# Reshaping a nanobody against a phage tail assembly protein

The surface this nanobody covers is a patchwork of helices, loops and a little strand, where acidic side chains sit among aromatic and aliphatic ones. It belongs to a phage tail assembly protein from Nitrosomonadales. Every complex here is a computed model, and every binding outcome is a prediction rather than a measurement.

Target sequence: MAFKLAVSETYPHAVIVQLPGEKTPRKLELDFYRLSQAQLTDLSARSRAGEIDDKQFGREVVAGWSGKAVTDEAGDAIEFSASALEQLLEVYPVPASIVTAFYESIGGAKQKN

Starting nanobody: QVQLQESGGGLVQAGGSLRLSCAASGSIDSLNPMGWYRQAPGKEREFVAGILRTVLTYYADSVKGRFTISRDNAKNTVYLQMNSLKPEDTAVYYCAVNKKASFRALLKGDDDYPYWGQGTQVTVSS

In silico complex, binder last:
């Protein structure tokens, strides 16, 4: 069976978010960009150096979401947009949760120290 | 509804440097990838460099290590720092913004529908 070099630009992944005061973690279904080895190395180095924080990390790797992955108080879908992404990233601890989930999605969990 | 204005082109000797700027106005947000393309006389327009948001970048093989793309989302401006210029870099350089949040279209110059600037001439003399 042959390995095809053509791969999807994005891929879906669940981000597990443990909100303070809630017993059950919430599931946030996001689409991540498929980064090259060089891009992943560069992004990780900048994050370790403190050149980007977790919110900026999220702005770089989140390609989108679909359906009712993110909803308002009434349960209506919030469409992916720059404004919606910023609102999501303001919810603690969503940015850190995204960083953790992103590294899980590429085959290994890296702790942000 | 999106307008792109390039600047910074000109004449430079081989081995020299230039910095291009492209200011975007109108309805654009930080999710739209931006990039630079170039077209030499009698040639097809080709991809030069792209930036997805502010960190993740892509470069044509012919410019890797010599050109650096960067972006200031607060000013909706993208830059192209061009070092070690060669006569074959001579072209009209176009700024582009992609309506879709897809870097594949940006990289390959596919049938995506980007907004384009009017271009700025870069001439590298030997």
């Amino acid at each position: 069976m042959a390995f095809k070099l053509a791969v999807s630009e994005t891929y879906p992944h669940a981000v597990i978010v443990q909100l303070p005061g809630e017993k059950t973690p919430r599931k946030l279904e996001l689409d991540f960009y498929r980064l090259s080895q060089a891009q992943l190395t560069d992004l990780s180095a900048r994050s370790r150096a403190g050149e980007i924080d977790d919110k900026q990390f999220g702005r770089e790797v989140v390609a989108g979401w679909s359906g009712k992955a993110v909803t308002d108080e009434a349960g209506d879908a919030i469409e992916f947009s720059a404004s919606a992404l910023e609102q999501l990233l303001e919810v603690y601890p969503v940015p850190a949760s995204i960083v953790t989930a992103f590294y899980e999605s590429i085959g290994g969990a890296k702790q942000k120290n | 509804q999106v307008q792109l204005q390039e600047s910074g082109g000109g004449l430079v000797q081989a081995g020299g440097s230039l910095r291009l700027s492209c200011a975007a106005s109108g309805s654009i947000d930080s999710l739209n990838p931006m990039g630079w393309y170039r077209q030499a006389p009698g040639k097809e327009r080709e991809f030069v460099a792209g930036i997805l948001r502010t960190v993740l970048t892509y470069y044509a093989d012919s410019v890797k290590g010599r050109f650096t793309i960067s972006r200031d989302n607060a000013k909706n401006t993208v830059y192209l720092q061009m070092n070690s210029l060669k006569p074959e870099d001579t072209a009209v350089y176009y700024c582009a913004v992609n309506k879709k949040a897809s870097f594949r279209a940006l990289l390959k110059g596919d049938d995506d529908y980007p907004y384009w600037g009017q271009g700025t001439q870069v001439t590298v003399s030997s």

Numbering runs sequentially along each chain, without an antibody scheme. All three binding loops take part: CDR1 lies against target residues Phe80 to Ala82, CDR2 meets the region around target Tyr33, Gln39 and Glu60, and CDR3 reaches target Glu9. Each step makes replacements in the template, meaning the best design so far.

## Step 1: Leu31→Arg + Val55→Leu + Tyr58→Met

For this variant, we'd expect binding to be far weaker than the template's. In the template, Leu31 rests on target Phe80, Ser81 and Ala82, Val55 on target Glu60, and Tyr58 hydrogen-bonds to target Gln39. Methionine lacks tyrosine's hydroxyl, but the variant has no reliable pose and the three effects can't be separated.

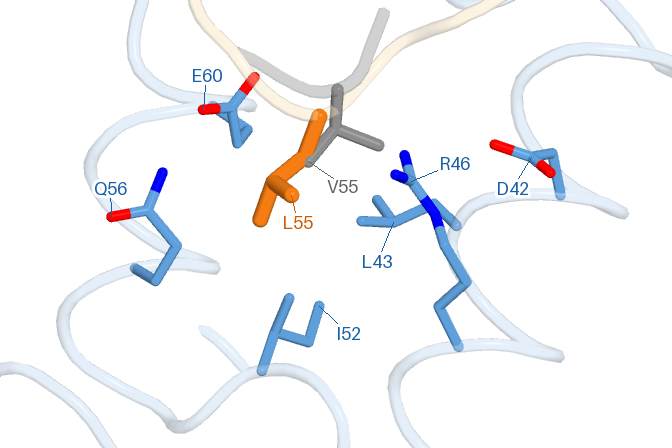
Val55→Leu near target Arg46 and Glu60, with the old side chain gray, the new one orange and target residues blue. Dashes in these pictures mark polar contacts in a single prediction; only those that persist from model to model count as bonds in the text.

## Step 2: Ser30→Lys

Modelling Ser30→Lys suggests poorer binding. This CDR1 serine only grazes target Ala82, and the lysine variant can't be placed with confidence. With so little contact to lose, the old interface doesn't explain the drop.

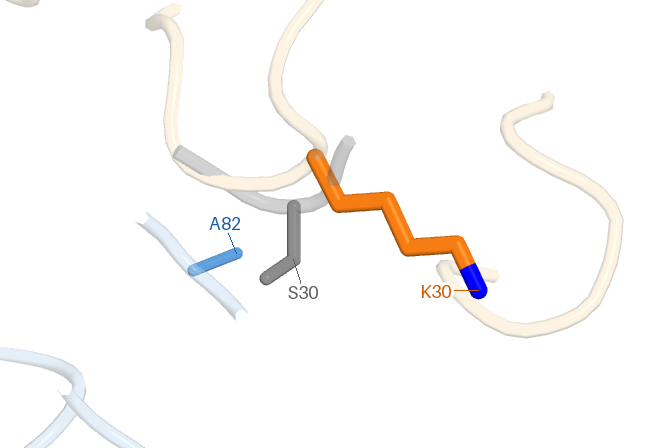
Ser30→Lys beside target Ala82.

## Step 3: Leu56→Ser + Tyr58→His + Arg104→Tyr

Consider this trio, which is predicted to worsen binding greatly. Binder Leu56 normally leans on target Leu35 and Glu60, while Arg104 in CDR3 lies against target Glu9 and bonds to the backbone of target Val7. Nonpolar bulk, a complementary charge and the Tyr58 ring all change together, and no dependable pose shows which matters most.

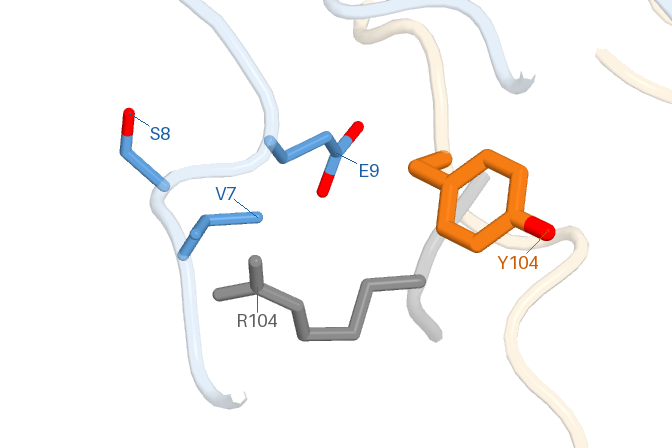
Arg104→Tyr overlaid on the template's pose, with target Val7, Ser8 and Glu9.

## Step 4: Leu31→Pro + Tyr58→Lys + Arg104→Tyr

In this binder, these replacements sharply reduce predicted binding. The pose becomes uncertain. Proline could distort CDR1 beside target Phe80, lysine removes the ring against target Gln39, and tyrosine removes the positive charge near target Glu9. Any of them could contribute.

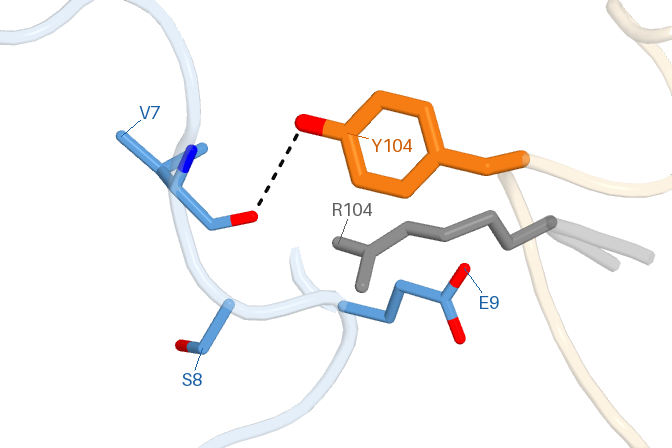
Arg104→Tyr beside target Val7, Ser8 and Glu9.

## Step 5: Arg53→Met + Thr54→His + Thr57→Ser

We'd expect this CDR2 variant to bind much more weakly than the template. Binder Arg53 hydrogen-bonds to target Tyr33 and the backbone of target Arg59 and Val62. Binder Thr54 bonds to target Gln56 and Glu60, and the Thr57 backbone to target Gln39. Disturbing this network is a plausible cause, though the variant gives no trustworthy pose.

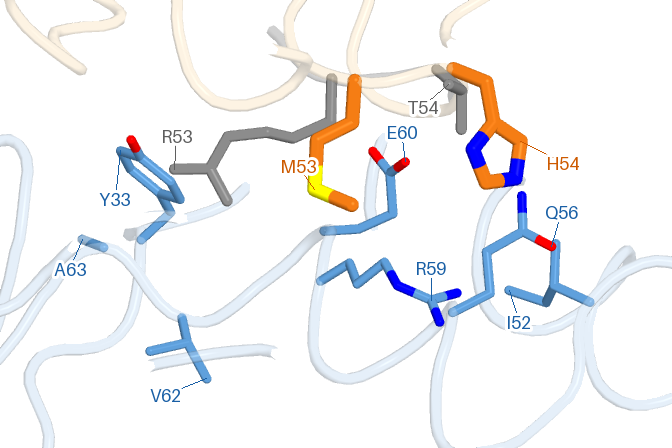
Arg53→Met + Thr54→His overlaid on the template's pose, near target Tyr33, Gln56 and Glu60.

## Step 6: Arg53→Ile

Scoring Arg53→Ile suggests far poorer binding. The model no longer settles on a placement. Isoleucine is short and nonpolar, so it can neither reproduce arginine's side-chain hydrogen bonds nor complement the negative charge of target Glu60.

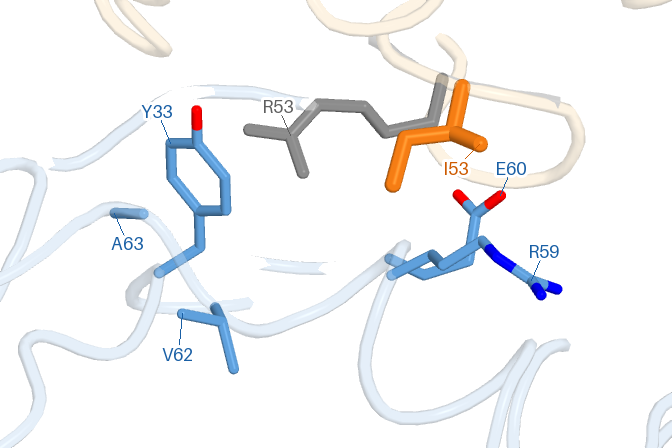
Arg53→Ile overlaid on the template's pose, among target Tyr33, Arg59, Glu60 and Val62.

## Step 7: Asp29→Ile + Leu31→Tyr + Ser102→Leu

Take these three together, which are expected to worsen binding. Binder Asp29 and Leu31 both touch target Ala82, and Ser102 hydrogen-bonds to target Glu9. Losing the serine hydroxyl or crowding CDR1 might be responsible, but the new contacts are unresolved.

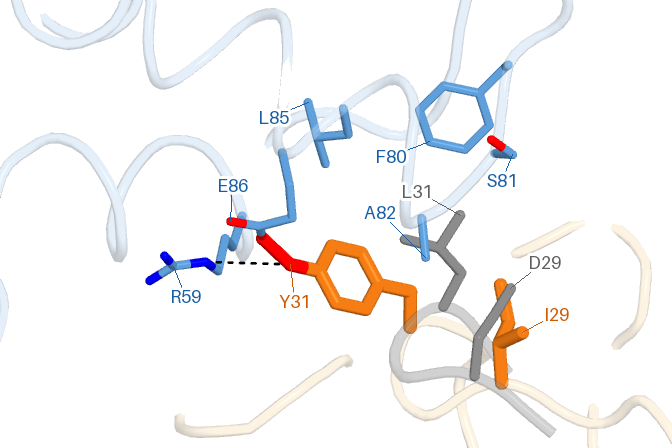
Asp29→Ile + Leu31→Tyr near target Phe80, Ser81 and Ala82.

## Step 8: Leu52→Met

Here, Leu52→Met cuts predicted binding steeply. This CDR2 leucine sits against target Tyr33, and the methionine variant lacks a convincing pose. Both side chains are nonpolar, so the ring may prefer a compact, branched neighbour to a long, flexible one.

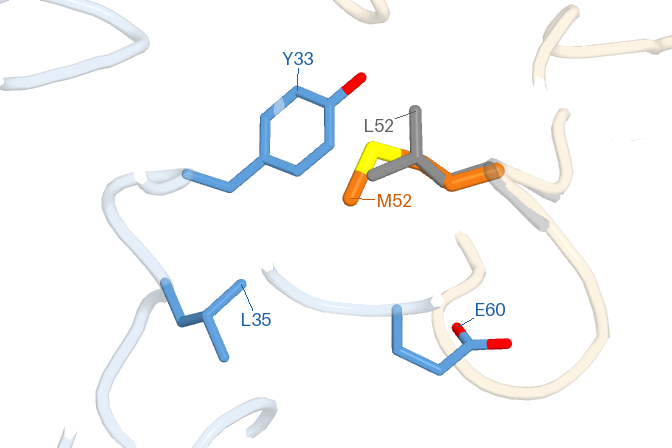
Leu52→Met with target Tyr33, Leu35 and Glu60.

## Step 9: Leu56→Phe

For Leu56→Phe, we'd expect much weaker binding than the template's. Leucine fits against target Leu35 and Glu60. A rigid ring may be too bulky there, although the variant's placement is too uncertain to show it.

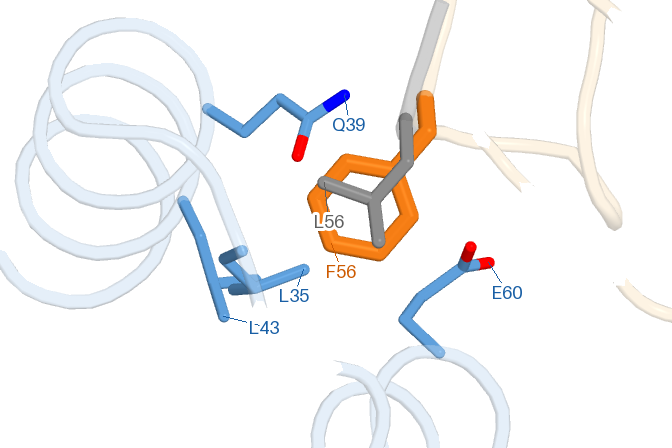
Leu56→Phe among target Leu35, Gln39, Leu43 and Glu60.

## Step 10: Arg53→Met

Modelling Arg53→Met alone points to far poorer binding. No reliable pose emerges. Methionine keeps much of arginine's length but lacks its charged, hydrogen-bonding tip. Together with the isoleucine result, this suggests that the tip is what suits target Tyr33 and the nearby backbone.

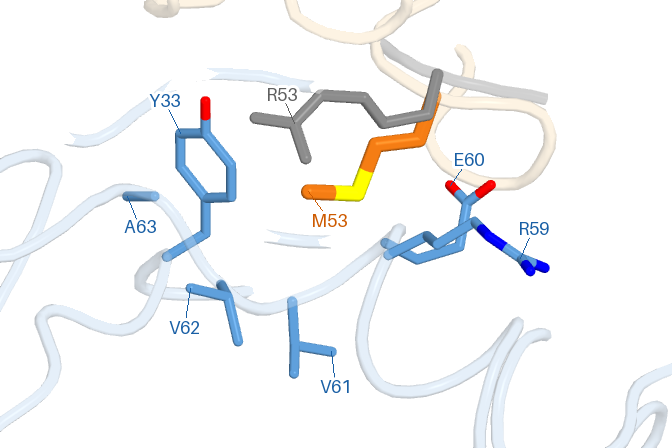
Arg53→Met overlaid on the template's pose, among target Tyr33, Arg59, Glu60 and Val62.

## Step 11: Leu56→Thr

Consider Leu56→Thr, which greatly worsens computed binding. Threonine is smaller and more polar than leucine and probably covers target Leu35 less well, though its position is unresolved. The starting nanobody is still the template.

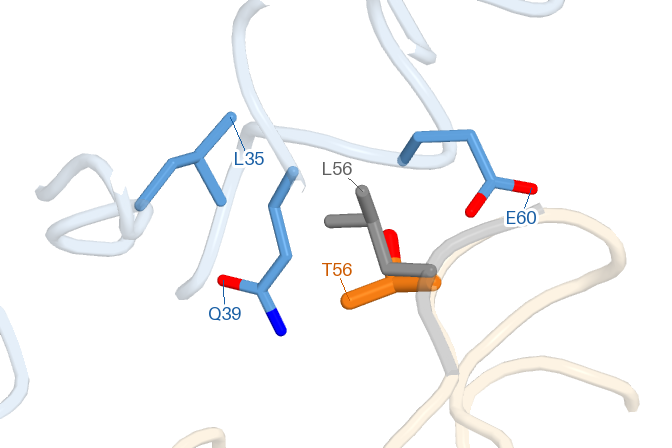
Leu56→Thr overlaid on the template's pose, with target Leu35, Gln39 and Glu60.

## Step 12: Ser30→Trp

In this binder, Ser30→Trp boosts predicted binding. Where serine merely brushes target Ala82, tryptophan lies against target Arg59, Ala82 and Glu86. Its broad ring can cover the carbon stretches of charged side chains, which may explain why it helps where slender, flexible lysine does not. Trp30 joins the template.

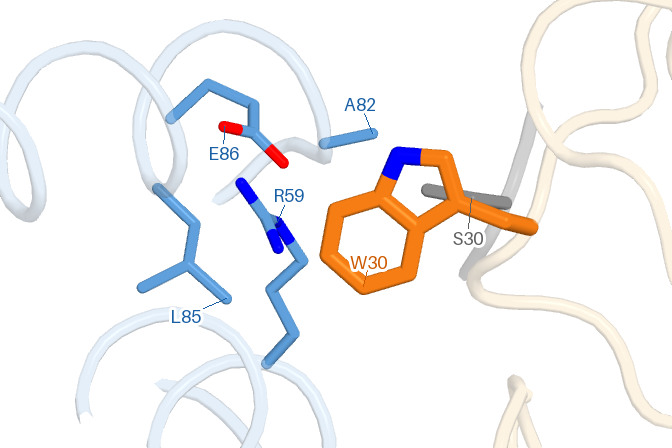
Ser30→Trp with target Arg59, Ala82, Leu85 and Glu86.

## Step 13: Val55→Tyr

For Val55→Tyr, we'd expect stronger binding than the template's. Valine at this point touches target Arg46 and Glu60, with a backbone hydrogen bond to the latter. Tyrosine keeps all that and also reaches the target's Ile52. The added coverage apparently outweighs a cost next door, where binder Leu56 loses its contact with target Gln39 and its backbone bond to target Glu60. Tyr55 is carried forward.

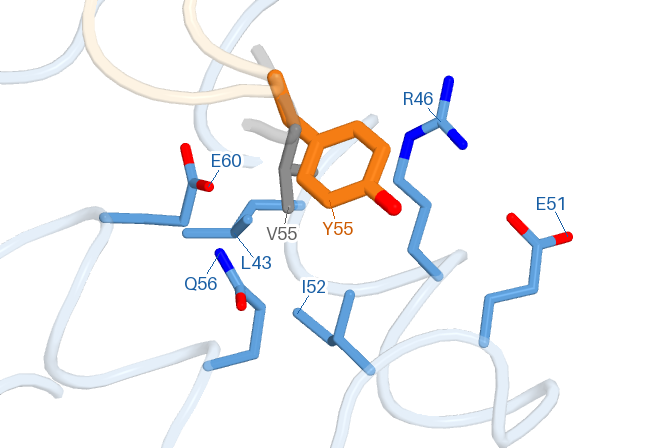
Val55→Tyr near target Arg46, Ile52 and Glu60.

## Step 14: Leu56→Ser

Scoring Leu56→Ser suggests much poorer binding. Leucine's remaining partner is target Leu35, and with serine the complex has no well-defined pose. As with threonine, a small polar group seems a poor substitute for that nonpolar contact.

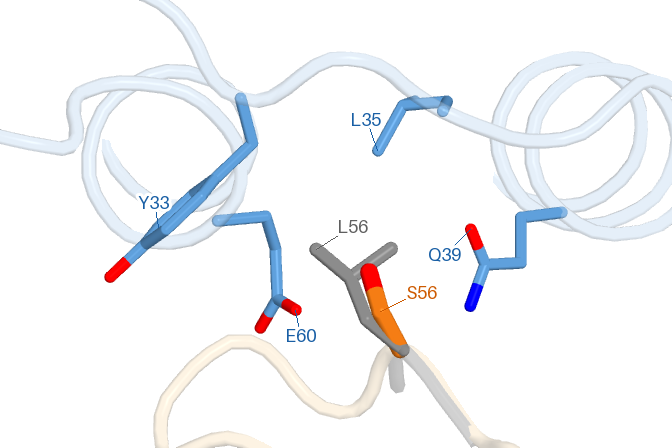
Leu56→Ser overlaid on the template's pose, near target Tyr33 and Leu35.

## Step 15: Tyr55→Ile

Take Tyr55→Ile, which is predicted to worsen binding. Isoleucine touches the same target residues, Arg46, Ile52 and Glu60. Hydrogen bonds even return, from binder Thr54 to target Gln56 and from the binder's Leu56 backbone to target Glu60. These contacts don't explain the decline, though a flat ring may simply fit better.

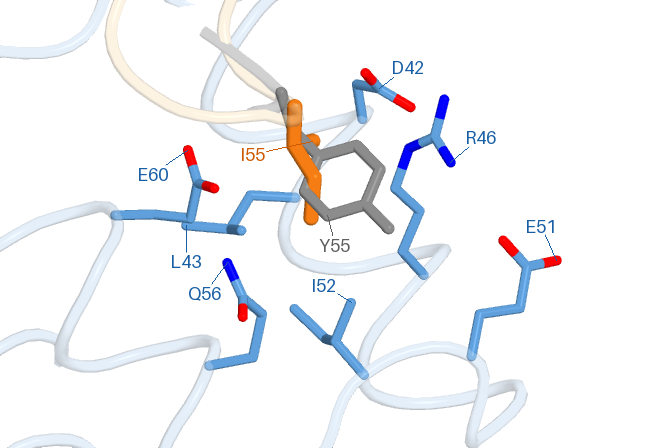
Tyr55→Ile near target Arg46, Ile52, Gln56 and Glu60.

## Step 16: Leu52→Ile + Ala101→Pro + Ala105→Glu

In this nanobody, the combination raises predicted binding. The binder's Ile52 rests on target Tyr33, as leucine does. In CDR3, Ala101 has no steady contact in the current template, whereas Pro101 restores the starting design's backbone hydrogen bond to target Tyr33, perhaps by stiffening the loop. Position 105 makes no consistent contact either way. None can be credited alone, and all three enter the template.

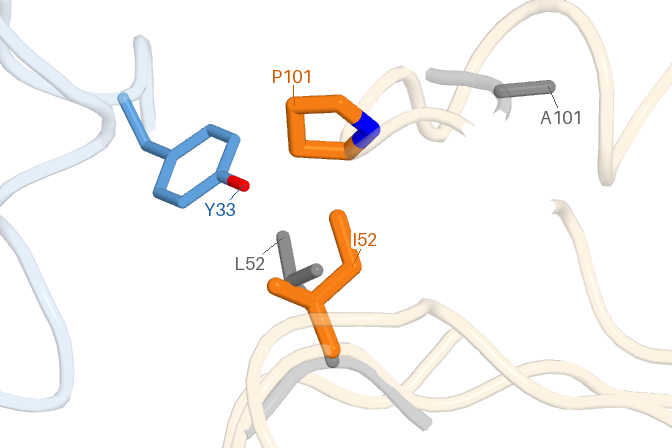
Leu52→Ile + Ala101→Pro around target Tyr33.

## Step 17: Tyr58→His

We'd expect Tyr58→His to bind more weakly than the template. Tyrosine both presses against target Gln39 and hydrogen-bonds to it, while the shorter histidine hardly reaches it, the likely cost. Elsewhere, binder Leu56 picks up contact with that glutamine, but binder Arg104 loses its bond to the backbone of target Val7.

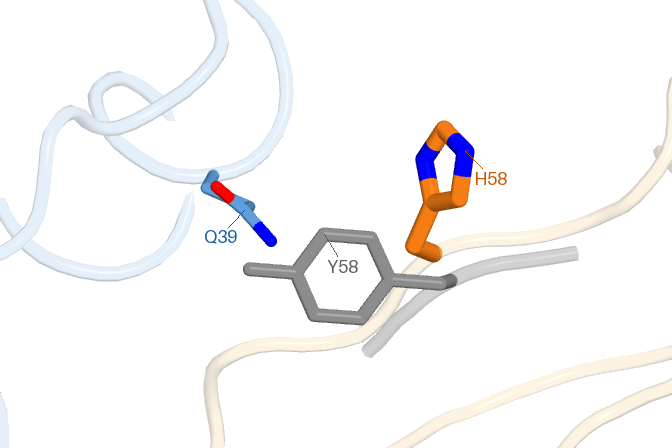
Tyr58→His beside target Gln39.

## Step 18: Leu56→Phe

Modelling Leu56→Phe on this newer template suggests poorer binding. Leucine now touches target Tyr33 and Leu35, and phenylalanine adds target Leu43 and Glu60. However, binder Trp30 loses contact with target Leu85. The larger ring may gain local contacts at the expense of the overall fit.

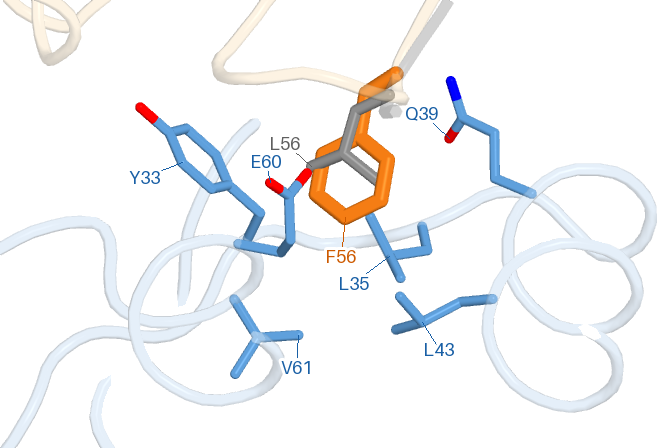
Leu56→Phe among target Tyr33, Leu35, Leu43 and Glu60.

## Step 19: Leu56→Arg

Consider Leu56→Arg, which is expected to worsen binding severely. The variant can't be positioned reliably. A long, charged side chain probably sits badly where leucine meets target Tyr33 and Leu35, and the template keeps its leucine.

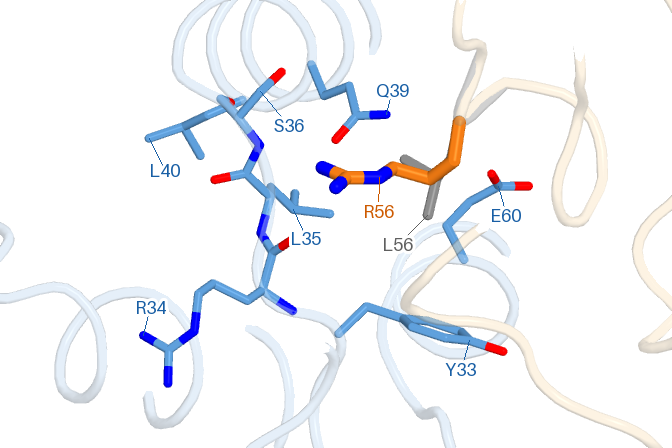
Leu56→Arg overlaid on the template's pose, near target Tyr33, Leu35 and Gln39.

## The resulting design: Ser30→Trp + Leu52→Ile + Val55→Tyr + Ala101→Pro + Ala105→Glu

The best design is the one from step 16. It is predicted to bind far better than the starting nanobody, with moderate confidence in its modelled interface.

Final sequence: QVQLQESGGGLVQAGGSLRLSCAASGSIDWLNPMGWYRQAPGKEREFVAGIIRTYLTYYADSVKGRFTISRDNAKNTVYLQMNSLKPEDTAVYYCAVNKKPSFRELLKGDDDYPYWGQGTQVTVSS

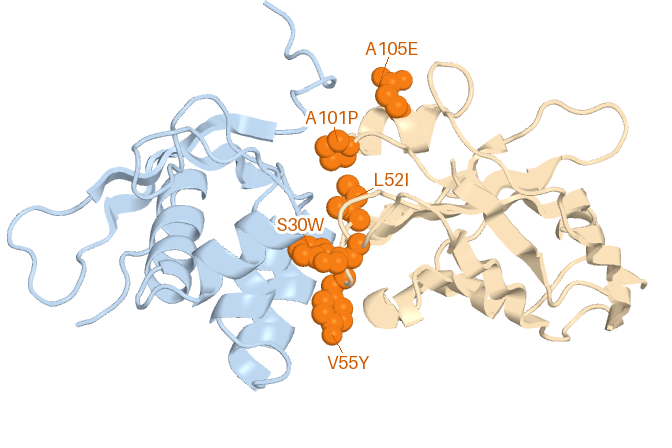
The final complex, with the target pale blue, the binder pale orange and side chains that differ from the start as orange spheres.

## What this target wants from a binder

The predictions favor an interface built around CDR2. Binder Arg53 supplies hydrogen bonds to target Tyr33 and the backbone of target Arg59 and Val62, Thr54 bonds to target Glu60, and Tyr58 reaches target Gln39. Position 56 does best with leucine, a medium-sized nonpolar partner for target Tyr33 and Leu35. Binder position 52 suits branched leucine or isoleucine.

Aromatic rings are favored at two further positions: tryptophan at 30, spread over target Arg59, Ala82, Leu85 and Glu86, and tyrosine at 55, against target Arg46 and Ile52. The best model also keeps binder Leu31 on target Phe80 to Ala82, Pro101 bonded to target Tyr33, and binder residues 102 to 104 bonded to target Glu9, though no single replacement tests these.

The predictions argue against nonpolar substitutes for Arg53, lysine at 30, methionine at 52, trading Tyr55 for isoleucine, histidine at 58, and small polar, aromatic or positively charged side chains at 56. Extra bulk appears useful where it reaches uncovered surface, and costly where a side chain already fits.